Q: The target is the response regulator receiver domain-containing protein from Tranquillimonas alkanivorans, and the binder is a nanobody. Both chains are numbered sequentially.
Target sequence: MSRLNIIIAEDEALIALDLRCMCEDAGHRVLSEARSAGEARQVFSALVPDLLLTDMDLAEGSDGVEVVRDLRRHAPDTCIVFVTATSDQSTLDRISAVQPDMVLAKPVTELDLERAFRLAQGAVAQSATHGALRHRQPHQGAK
Starting binder sequence: QVQLVESGGGLVQPGRSLRLSCAASGYTLVNIRVAWYRQAPGKQRELVASILYGDITNYADSVKGRFTISRDNGKNTVYLQMNSLKPEDTAVYYCNVGRPIYWGQGTQVTVSS

Computed backbone of the complex, before any changes:
């Protein structure tokens, strides 16, 4: 399976480190991390990752929904996975508004993340197939 | 590899009900967004319903109150219960996992007198 380029939005440093370690131990690359939606706008703006792992509750009163909406403006095909401790209905309704590909409960396991990796890897493989079929211009403007 | 198989389509009279099934193999549907789409002749594929972690559901306005999406994790299957069917519900219905990664082959639903 392909090596993924991953970004992480998580405001708790030990949880962010744990996620990074699990991603890297699985052979994937963590491109960048952010603790808030404001930081995410700055550090993710030039990135087109395969997978975003985001918490719902982030620093400075920001949330993962903001991160997803901002990212989709320039990386609409990124696989979106929420990793959250929160299970109350109102929070899950807000997460559902951005139609993520998966939601995982904290604490997350390596098995849970492997399922997220397989989902994102499927999307990468499908994009490569479409690019090959469209030959010469696999991305926008590449005439 | 991941396979999605839709079933339960058919020809029905207006006002009747059908239950569609999407059975997955090679991948568990637990904690993953699963959606039903439909495509009528000459139209683009449109979202009908989706189900997410915690059984959070979303519906297109045109089916709200008539259709119900549900999940049985024990059978690794997602259902679409379609009540009060109308001729405008006639379409091929597709199950989808991941956007837009895995699709089933589709099941035809025809609502006519």
């Amino acid at each position: 399976m392909s090596r993924l380029n991953i970004i992480i939005a998580e405001d708790e440093a030990l949880i962010a480190l744990d996620l990074r370690c699990m991603c890297e131990d699985a052979g994937h690359r963590v491109l960048s991390e952010a603790r808030s939606a404001g930081e995410a706008r700055q550090v993710f703006s030039a990135l087109v990752p395969d997978l975003l792992l985001t918490d719902m509750d982030l620093a400075e009163g920001s949330d993962g929904v903001e991160v997803v909406r901002d990212l989709r403006r320039h990386a609409p095909d990124t696989c979106i996975v929420f990793v959250t401790a929160t299970s109350d209905q109102s929070t899950l309704d807000r997460i559902s508004a951005v139609q993520p590909d998966m939601v995982l409960a904290k604490p997350v396991t390596e098995l849970d993340l492997e399922r997220a990796f397989r989902l994102a890897q499927g999307a990468v493989a499908q994009s490569a197939t479409h690019g090959a079929l469209r030959h010469r211009q696999p991305h926008q403007g590449a005439k | 590899q991941v396979q999605l198989v839709e079933s339960g389509g058919g020809l029905v009279q207006p006002g009747r009900s059908l239950r569609l099934s999407c059975a997955a193999s090679g991948y568990t549907l637990v904690n993953i967004r699963v959606a039903w789409y439909r495509q009528a002749p000459g139209k683009q594929r449109e979202l009908v319903a989706s189900i997410l972690y915690g059984d959070i559901t979303n519906y297109a306005d045109s089916v709200k109150g008539r259709f119900t999406i549900s999940r049985d994790n024990g059978k690794n299957t997602v259902y679409l219960q379609m009540n009060s069917l109308k001729p405008e519900d006639t379409a091929v219905y597709y199950c989808n996992v991941g956007r837009p990664i895995y699709w089933g082959q589709g099941t035809q639903v025809t609502v006519s007198s």
What is said here about binding rests on computed structures and computed outcomes, not on measurements. The first step makes three substitutions: Val30Lys in the first binding loop (CDR1), Leu52Tyr in the second (CDR2) and Tyr102His in the third (CDR3). Which is predicted to bind the target more tightly, this variant or the starting design?

A: The starting design has no reliably predicted placement on the target, so the old residues' contacts are unknown. The starting design is predicted to bind more tightly, and it stays the working design. The variant has no dependable placement either, so contacts cannot explain the result.

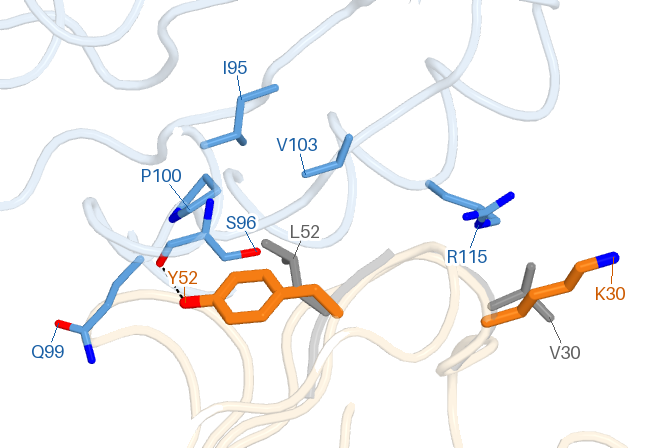
Close-up of Val30Lys and Leu52Tyr near the target's Ser96, Gln99, Val103 and Arg115, with old side chains gray, new ones orange and target residues blue. In every panel, a dashed line is a polar contact in that particular model; the discussion ignores those that don't recur across predictions.

Q: The next step puts Val30Ser and Ile32Val, both in CDR1, into the starting design. How is this variant predicted to stack up against it?

A: Again, nothing reliable is known about what Val30 and Ile32 touched. The variant is predicted to come out ahead, and it becomes the working design. Val32 now rests against the target's Met102 and Leu119, while Ser30 only grazes Arg115. Valine is small and greasy, which probably suits those two greasy neighbors, but the pair was not tested separately.

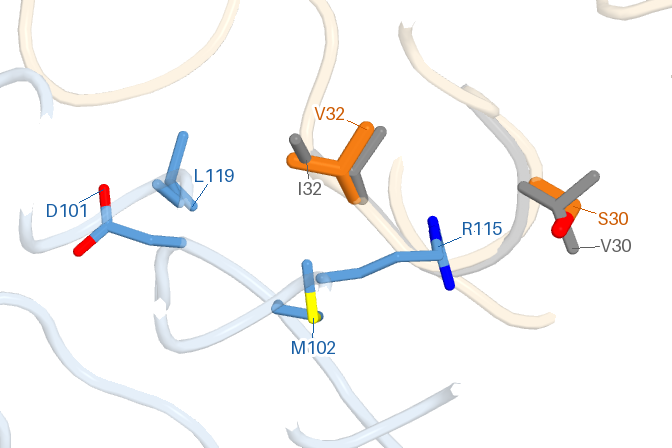
Close-up of Val30Ser and Ile32Val, with the target's Asp101, Met102, Arg115 and Leu119.

Q: Now Arg33His in CDR1, Tyr53Asp in CDR2 and Tyr102Leu in CDR3 go in together. Is this variant expected to keep, gain or lose binding?

A: In the working design, Arg33 hydrogen-bonds to the target's Gln99, lies against Gln99 and Asp101, and pairs backbone to backbone with Asp101. Tyr53 covers the target's Val103, and Tyr102 covers Leu119. The variant is expected to lose a great deal of binding, so the working design stands. None of the three new residues has a dependable contact. One likely problem is Asp53, which would bring a charge to greasy Val103, though the three effects cannot be separated.

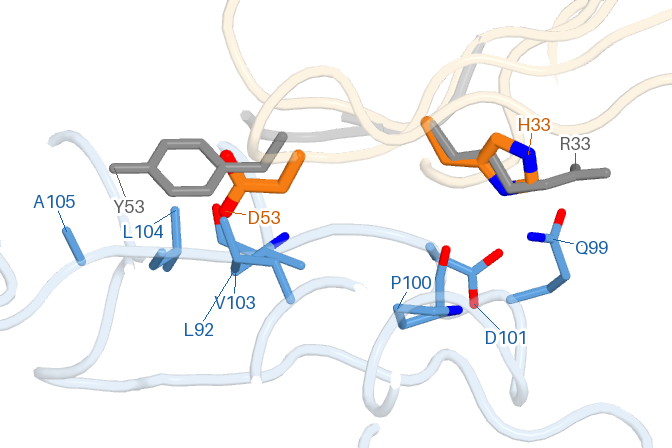
Close-up of Arg33His and Tyr53Asp, the variant laid onto the earlier design's pose, with the target's Leu92, Gln99, Asp101 and Val103.

Q: A single substitution comes next, Pro100Gly in CDR3. In which direction is it predicted to push binding?

A: Pro100 does little at the interface beyond grazing the target's Gln126. The predicted push is strongly upward, and Pro100Gly is carried forward. Gly100 makes the same slight contact, so the gain must come from elsewhere. Tyr27 now rests on the target's Met102, Asn58 hydrogen-bonds to Ser96, and Tyr102 reaches Gly122. Glycine is smaller and less rigid than proline, which may let the binder settle better.

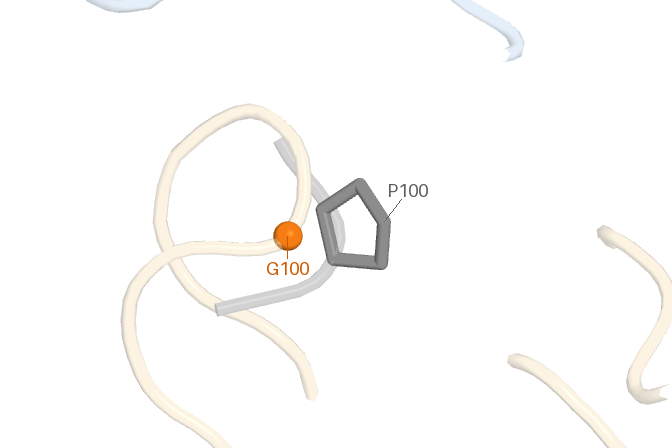
Close-up of Pro100Gly, where no target residue is close enough to be drawn.

Q: Take Asn31Gly in CDR1 with Leu52Asp in CDR2. Which is predicted to bind more tightly, this variant or the working design?

A: Asn31 pairs backbone to backbone with the target's Val103, lies against Leu104 and hydrogen-bonds to Arg115. Leu52 sits against Ser96 and Pro100. The working design is predicted to bind far more tightly, so it stays. Gly31 keeps the backbone pairing, Asp52 hydrogen-bonds to Ser96, and the backbone of Ser30 gains a hydrogen bond to Arg115. However, Tyr27 leaves Met102 and Leu119, and Val32 leaves Leu119. The charge at 52 is a plausible cause, but this pair alone cannot show it.

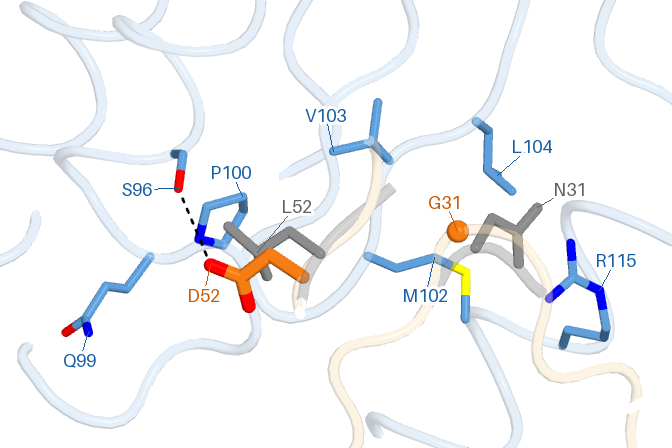
Close-up of Asn31Gly and Leu52Asp, with the target's Ser96, Pro100, Val103, Leu104 and Arg115.

Q: Two neighbors in CDR1 change in this step, Leu29Glu and Ser30Trp. How is the variant predicted to compare with the working design?

A: Both old residues only graze the target's Arg115. The variant is predicted to fall far behind, and the working design is unchanged. Neither new side chain has a reliable contact. The old contacts are too slight to explain so large a loss, and a negative charge near Arg115 would not by itself be expected to hurt.

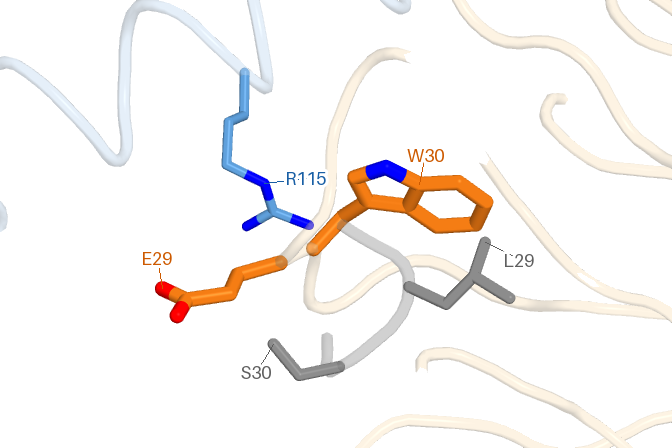
Close-up of Leu29Glu and Ser30Trp, the variant laid onto the earlier design's pose, with the target's Arg115.

Q: Three adjacent CDR3 residues change next: Gly98Arg, Arg99Pro and Gly100Lys. Is binding expected to hold, rise or fall?

A: Gly98 grazes the target's Asp101 and Leu119, and Gly100 grazes Gln126. Arg99 does more: its side chain hydrogen-bonds to the backbone of Pro76 and its own backbone to Asp101, despite the like charge of nearby Arg72. Binding is expected to fall sharply, so these substitutions are dropped.

The binder shifts on the target. Arg98 hydrogen-bonds to the backbone of Asp77, Leu119 and Ala120 and lies against Cys79, Asp101 and Leu119, while Lys100 lies against Asp77. Pro99 merely grazes Pro138 and His139. Elsewhere, Asn31 bonds to Val103's backbone and Arg33 reaches Pro100, but Tyr27 loses Met102, Asn58 loses Ser96 and Ile101 loses Leu119. Proline's short, uncharged side chain cannot replace arginine's hydrogen bond, which may contribute.

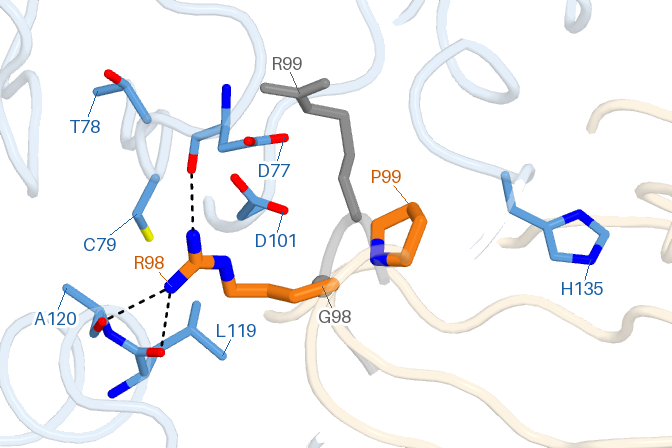
Close-up of Gly98Arg and Arg99Pro, the old binder laid onto the new pose, with the target's Asp77, Cys79, Asp101 and Leu119.

Q: What about Leu52Asp on its own? In which direction is it predicted to push binding?

A: Leu52 lies against the target's Ser96 and Pro100. The predicted push is steeply downward, and leucine stays. Asp52 has no dependable contact here. This single substitution shows that aspartate at 52 is enough to cause a large predicted loss, probably because a charged side chain poorly replaces a greasy one.

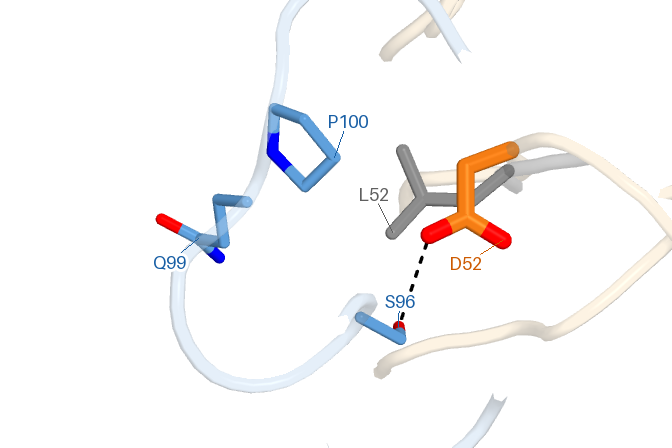
Close-up of Leu52Asp, with the target's Ser96, Gln99 and Pro100.

Q: Another single substitution follows, Arg33Ser in CDR1. Which is predicted to bind more tightly, the variant or the working design?

A: Arg33 hydrogen-bonds to the target's Gln99, lies against Asp101 and pairs with Asp101 through the backbone. The working design is predicted to bind much more tightly and is kept. Ser33 retains only the backbone pairing. Asn31 gains a hydrogen bond to Val103's backbone, but Tyr27 loses Met102, Val32 loses Leu119 and Asn58 loses Ser96. Serine is probably too short, and lacks the positive charge that suits Asp101.

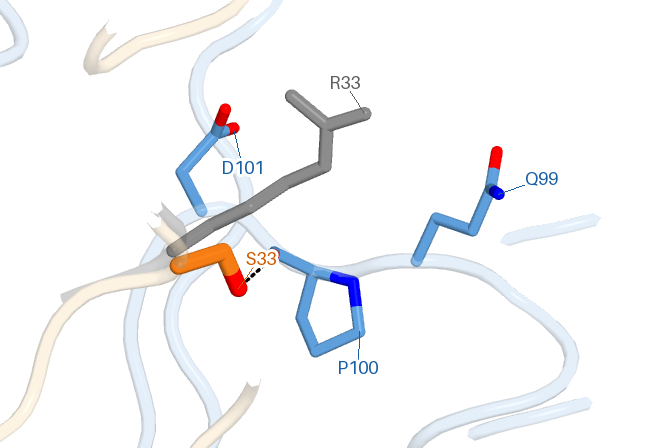
Close-up of Arg33Ser, with the target's Gln99, Pro100 and Asp101.

Q: This step combines Thr28Arg in CDR1, Ser50Glu in CDR2 and Tyr102Phe in CDR3. How is it predicted to stack up?

A: Thr28 lies against the target's Arg115 and hydrogen-bonds to it through its backbone. Ser50 hydrogen-bonds to Gln99. Tyr102 hydrogen-bonds to the backbone of Arg118 and covers Leu119 and Gly122. The variant is predicted to be far behind, so nothing is carried forward.

Arg28 and Glu50 keep their predecessors' contacts, but Phe102 retains only Leu119. The binder shifts: the backbones of Ser30 and Gly100 gain hydrogen bonds to Arg115 and Gln126, while Tyr27 loses Met102 and Leu119, and Val32 loses Leu119. Phenylalanine lacks the hydroxyl needed for tyrosine's hydrogen bond, a possible part of the loss.

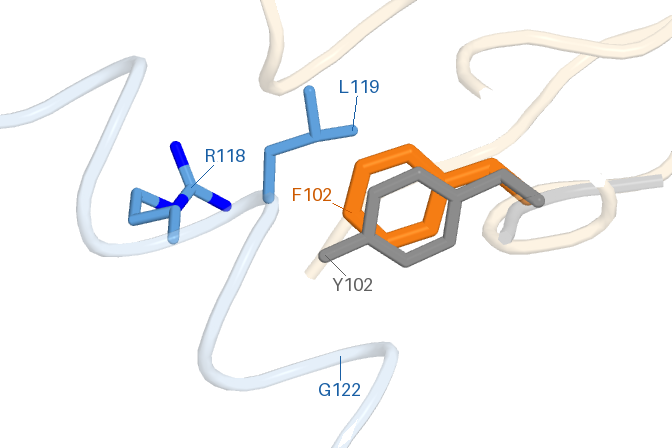
Close-up of Tyr102Phe, with the target's Arg118, Leu119 and Gly122.

Q: Tyr27Phe, Leu29Phe and Val32Thr now change CDR1 together. Is the variant expected to keep, gain or lose binding?

A: Tyr27 is a busy residue, lying against the target's Met102, Arg115, Arg118 and Leu119 and hydrogen-bonding to Arg115's backbone. Val32 covers Met102 and Leu119, whereas Leu29 only grazes Arg115. The variant is expected to lose much of its binding, and the working design remains. No new residue has a reliable contact. The missing hydroxyl at 27 may matter, but the step does not isolate it.

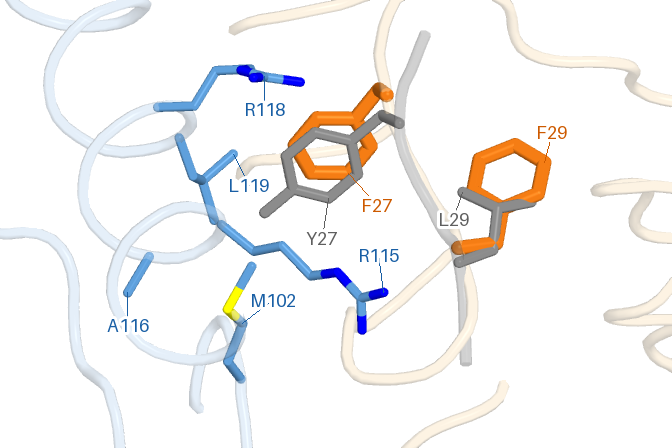
Close-up of Tyr27Phe and Leu29Phe, with the target's Met102, Arg115, Arg118 and Leu119.

Q: Next come Thr28Asp in CDR1 and Ile56Val in CDR2. In which direction do they push predicted binding?

A: Thr28 lies against the target's Arg115 and hydrogen-bonds to it through its backbone, while Ile56 sits against Leu92 and Ser96. The prediction barely moves, and the working design stays as it was. Asp28 and Val56 keep all those contacts. Valine is slightly smaller than isoleucine but just as greasy in character, which fits the level result.

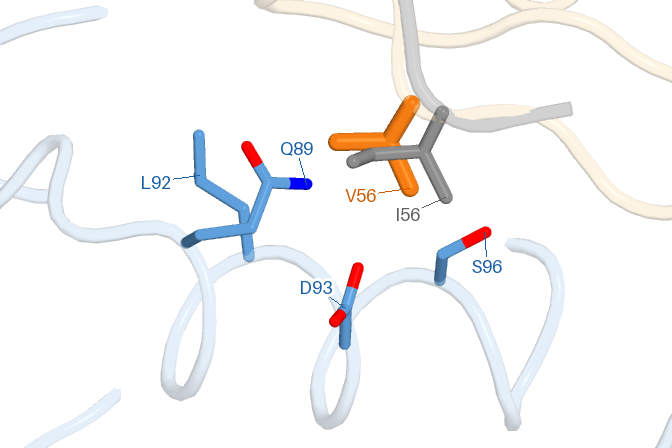
Close-up of Ile56Val, with the target's Gln89, Leu92, Asp93 and Ser96.

Q: And Ile56Val alone? Which is predicted to bind more tightly, the variant or the working design?

A: Ile56 again lies against the target's Leu92 and Ser96. Neither is predicted to have a clear advantage, so the working design is retained. Val56 touches the same two residues, and the small loss of bulk seems to be tolerated.

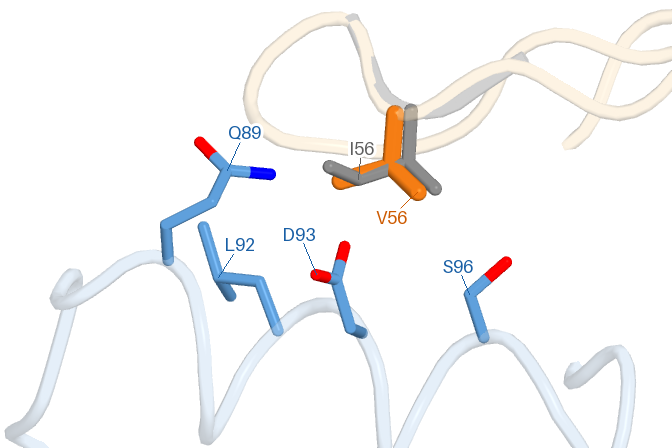
Close-up of Ile56Val alone, with the target's Gln89, Leu92, Asp93 and Ser96.

Q: Position 52 returns with Leu52Ile. How is this variant predicted to compare?

A: Leu52 lies against the target's Ser96 and Pro100. The two designs are predicted to be roughly level, and leucine is kept. Ile52 stays on Ser96 but leaves Pro100, which Arg33 now reaches, while Tyr27 loses Met102. Isoleucine matches leucine in size and greasiness, a likely reason for the small effect.

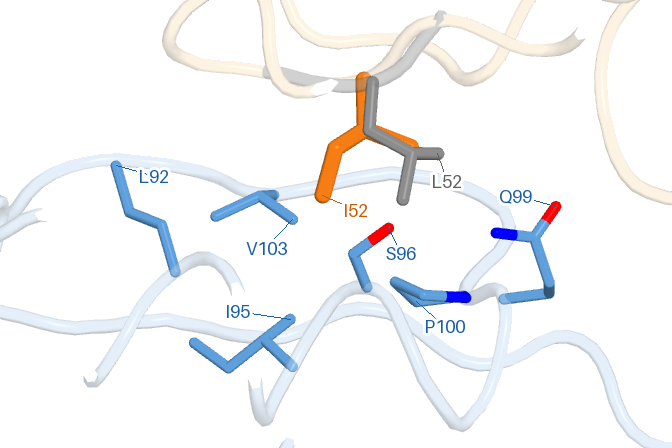
Close-up of Leu52Ile, with the target's Leu92, Ser96, Gln99, Pro100 and Val103.

Q: One substitution in each loop follows: Asn31Ile, Tyr53Gly and Gly100Asn. Is this variant expected to keep, gain or lose binding?

A: Asn31 pairs with the target's Val103 through the backbone, lies against Leu104 and hydrogen-bonds to Arg115. Tyr53 covers Leu92 and Val103, and Gly100 grazes Gln126. The variant is expected to lose binding, so the working design is unchanged.

Ile31 lies against Met102, Leu104 and Arg115 but makes neither of asparagine's hydrogen bonds. Gly53 has no lasting contact, and Asn100 only grazes Lys143. Leu52 gains Met102, while Tyr27 loses Met102 and Arg115, and Thr28 loses its backbone bond to Arg115. Glycine has no side chain to replace tyrosine's broad ring, which probably contributes.

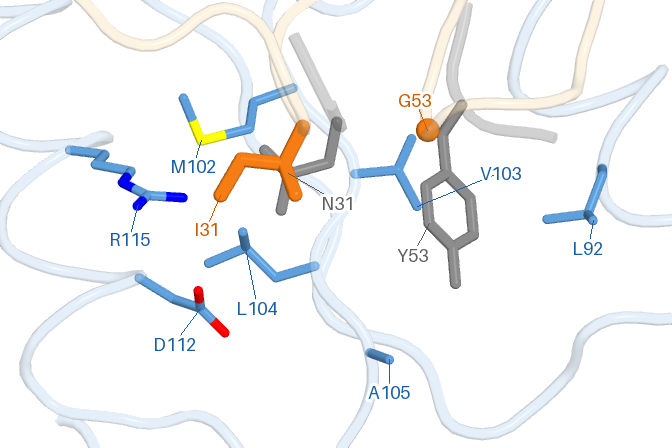
Close-up of Asn31Ile and Tyr53Gly, with the target's Leu92, Met102, Val103, Leu104 and Arg115.

Q: The next step joins Thr28Asp and Asn31Gly in CDR1 with Ile56Val in CDR2. In which direction is predicted binding pushed?

A: Thr28 touches the target's Arg115, also through a backbone hydrogen bond. Asn31 pairs with Val103 through the backbone, lies against Leu104 and bonds to Arg115. Ile56 lies against Leu92 and Ser96. The predicted push is upward, and all three substitutions enter the working design.

Asp28 and Val56 keep the old contacts. Gly31 keeps only the backbone pairing, Ser30's backbone gains a hydrogen bond to Arg115, and Val32 loses Leu119. Thr28Asp with Ile56Val was level earlier, so Asn31Gly seems to make the difference, alone or in combination. Asparagine's side chain may simply be dispensable here.

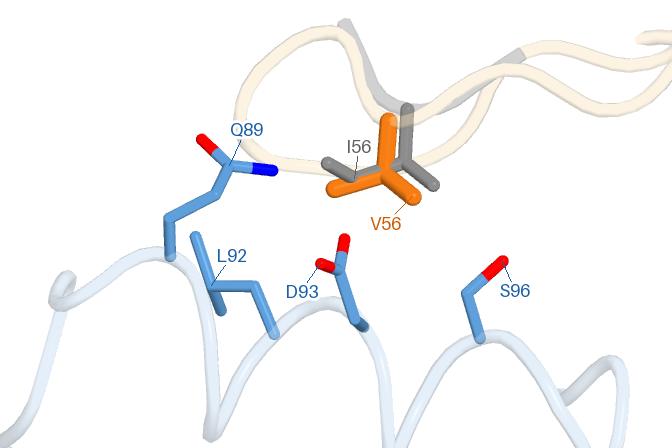
Close-up of Ile56Val in the step that also carries Thr28Asp and Asn31Gly, with the target's Gln89, Leu92, Asp93 and Ser96.

Q: Ser30Ile in CDR1 is tried on that design. Which is predicted to bind more tightly?

A: Ser30 hydrogen-bonds to the target's Arg115 through its backbone. The two are predicted to be equivalent, so serine stays. Ile30 makes the same backbone bond, which suggests that the side chain matters little in this exchange.

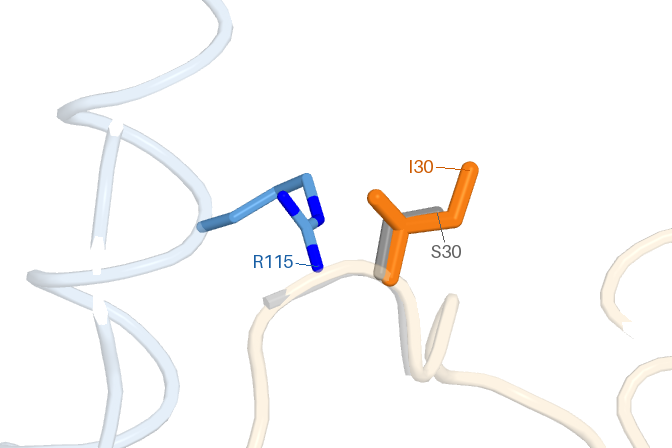
Close-up of Ser30Ile, with the target's Arg115.

Q: Which design is the overall best, and how does it compare with the start?

A: It is the design carrying Thr28Asp, Val30Ser, Asn31Gly, Ile32Val, Ile56Val and Pro100Gly. It is predicted to bind far better than the starting design, and its placement on the target is now predicted with confidence.
Final binder sequence: QVQLVESGGGLVQPGRSLRLSCAASGYDLSGVRVAWYRQAPGKQRELVASILYGDVTNYADSVKGRFTISRDNGKNTVYLQMNSLKPEDTAVYYCNVGRGIYWGQGTQVTVSS

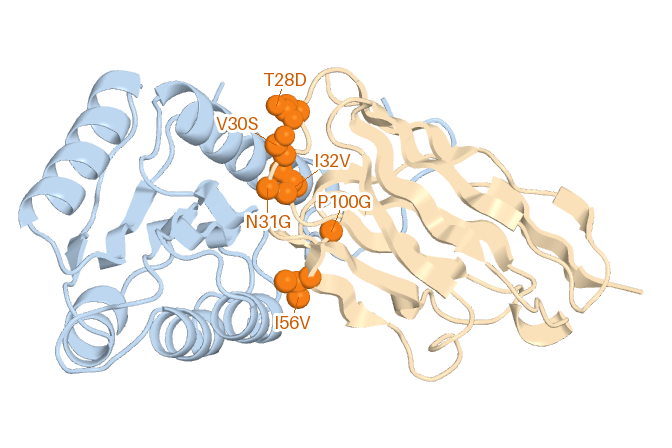
The whole final complex, with the target pale blue, the binder pale orange and the side chains that differ from the start shown as orange spheres.

Q: What, then, does this target want from a binder?

A: The predictions favor a mostly greasy and aromatic surface with a few well-placed polar contacts. The clearest lessons come from single substitutions. Position 33 favors arginine, which reaches the target's Gln99 and Asp101; serine is much worse. Position 52 favors a greasy side chain beside Ser96: leucine and isoleucine are level, while aspartate is very costly. Position 100 favors glycine over proline, though its own contact hardly explains why.

Other positions carry more doubt because their substitutions came in groups. Tyrosine looks worth keeping at 27, against Met102, Arg115, Arg118 and Leu119; at 53, over Leu92 and Val103; and at 102, over Leu119 and Gly122. Every group that replaced one of them lost predicted binding. Arg99, which bonds to Pro76's backbone, deserves the same caution.

Small greasy residues serve at 32, near Met102, and at 56, where valine and isoleucine are level against Leu92 and Ser96. At 31, glycine appears favorable while its backbone pairs with Val103. Position 28 accepts threonine or aspartate beside Arg115, and position 30 accepts serine or isoleucine.

What to avoid most clearly is an acid at 52 or a short side chain at 33. Replacing the tyrosines, or crowding CDR3 around Gly100 with larger residues, also looks risky, though no single substitution proves either point.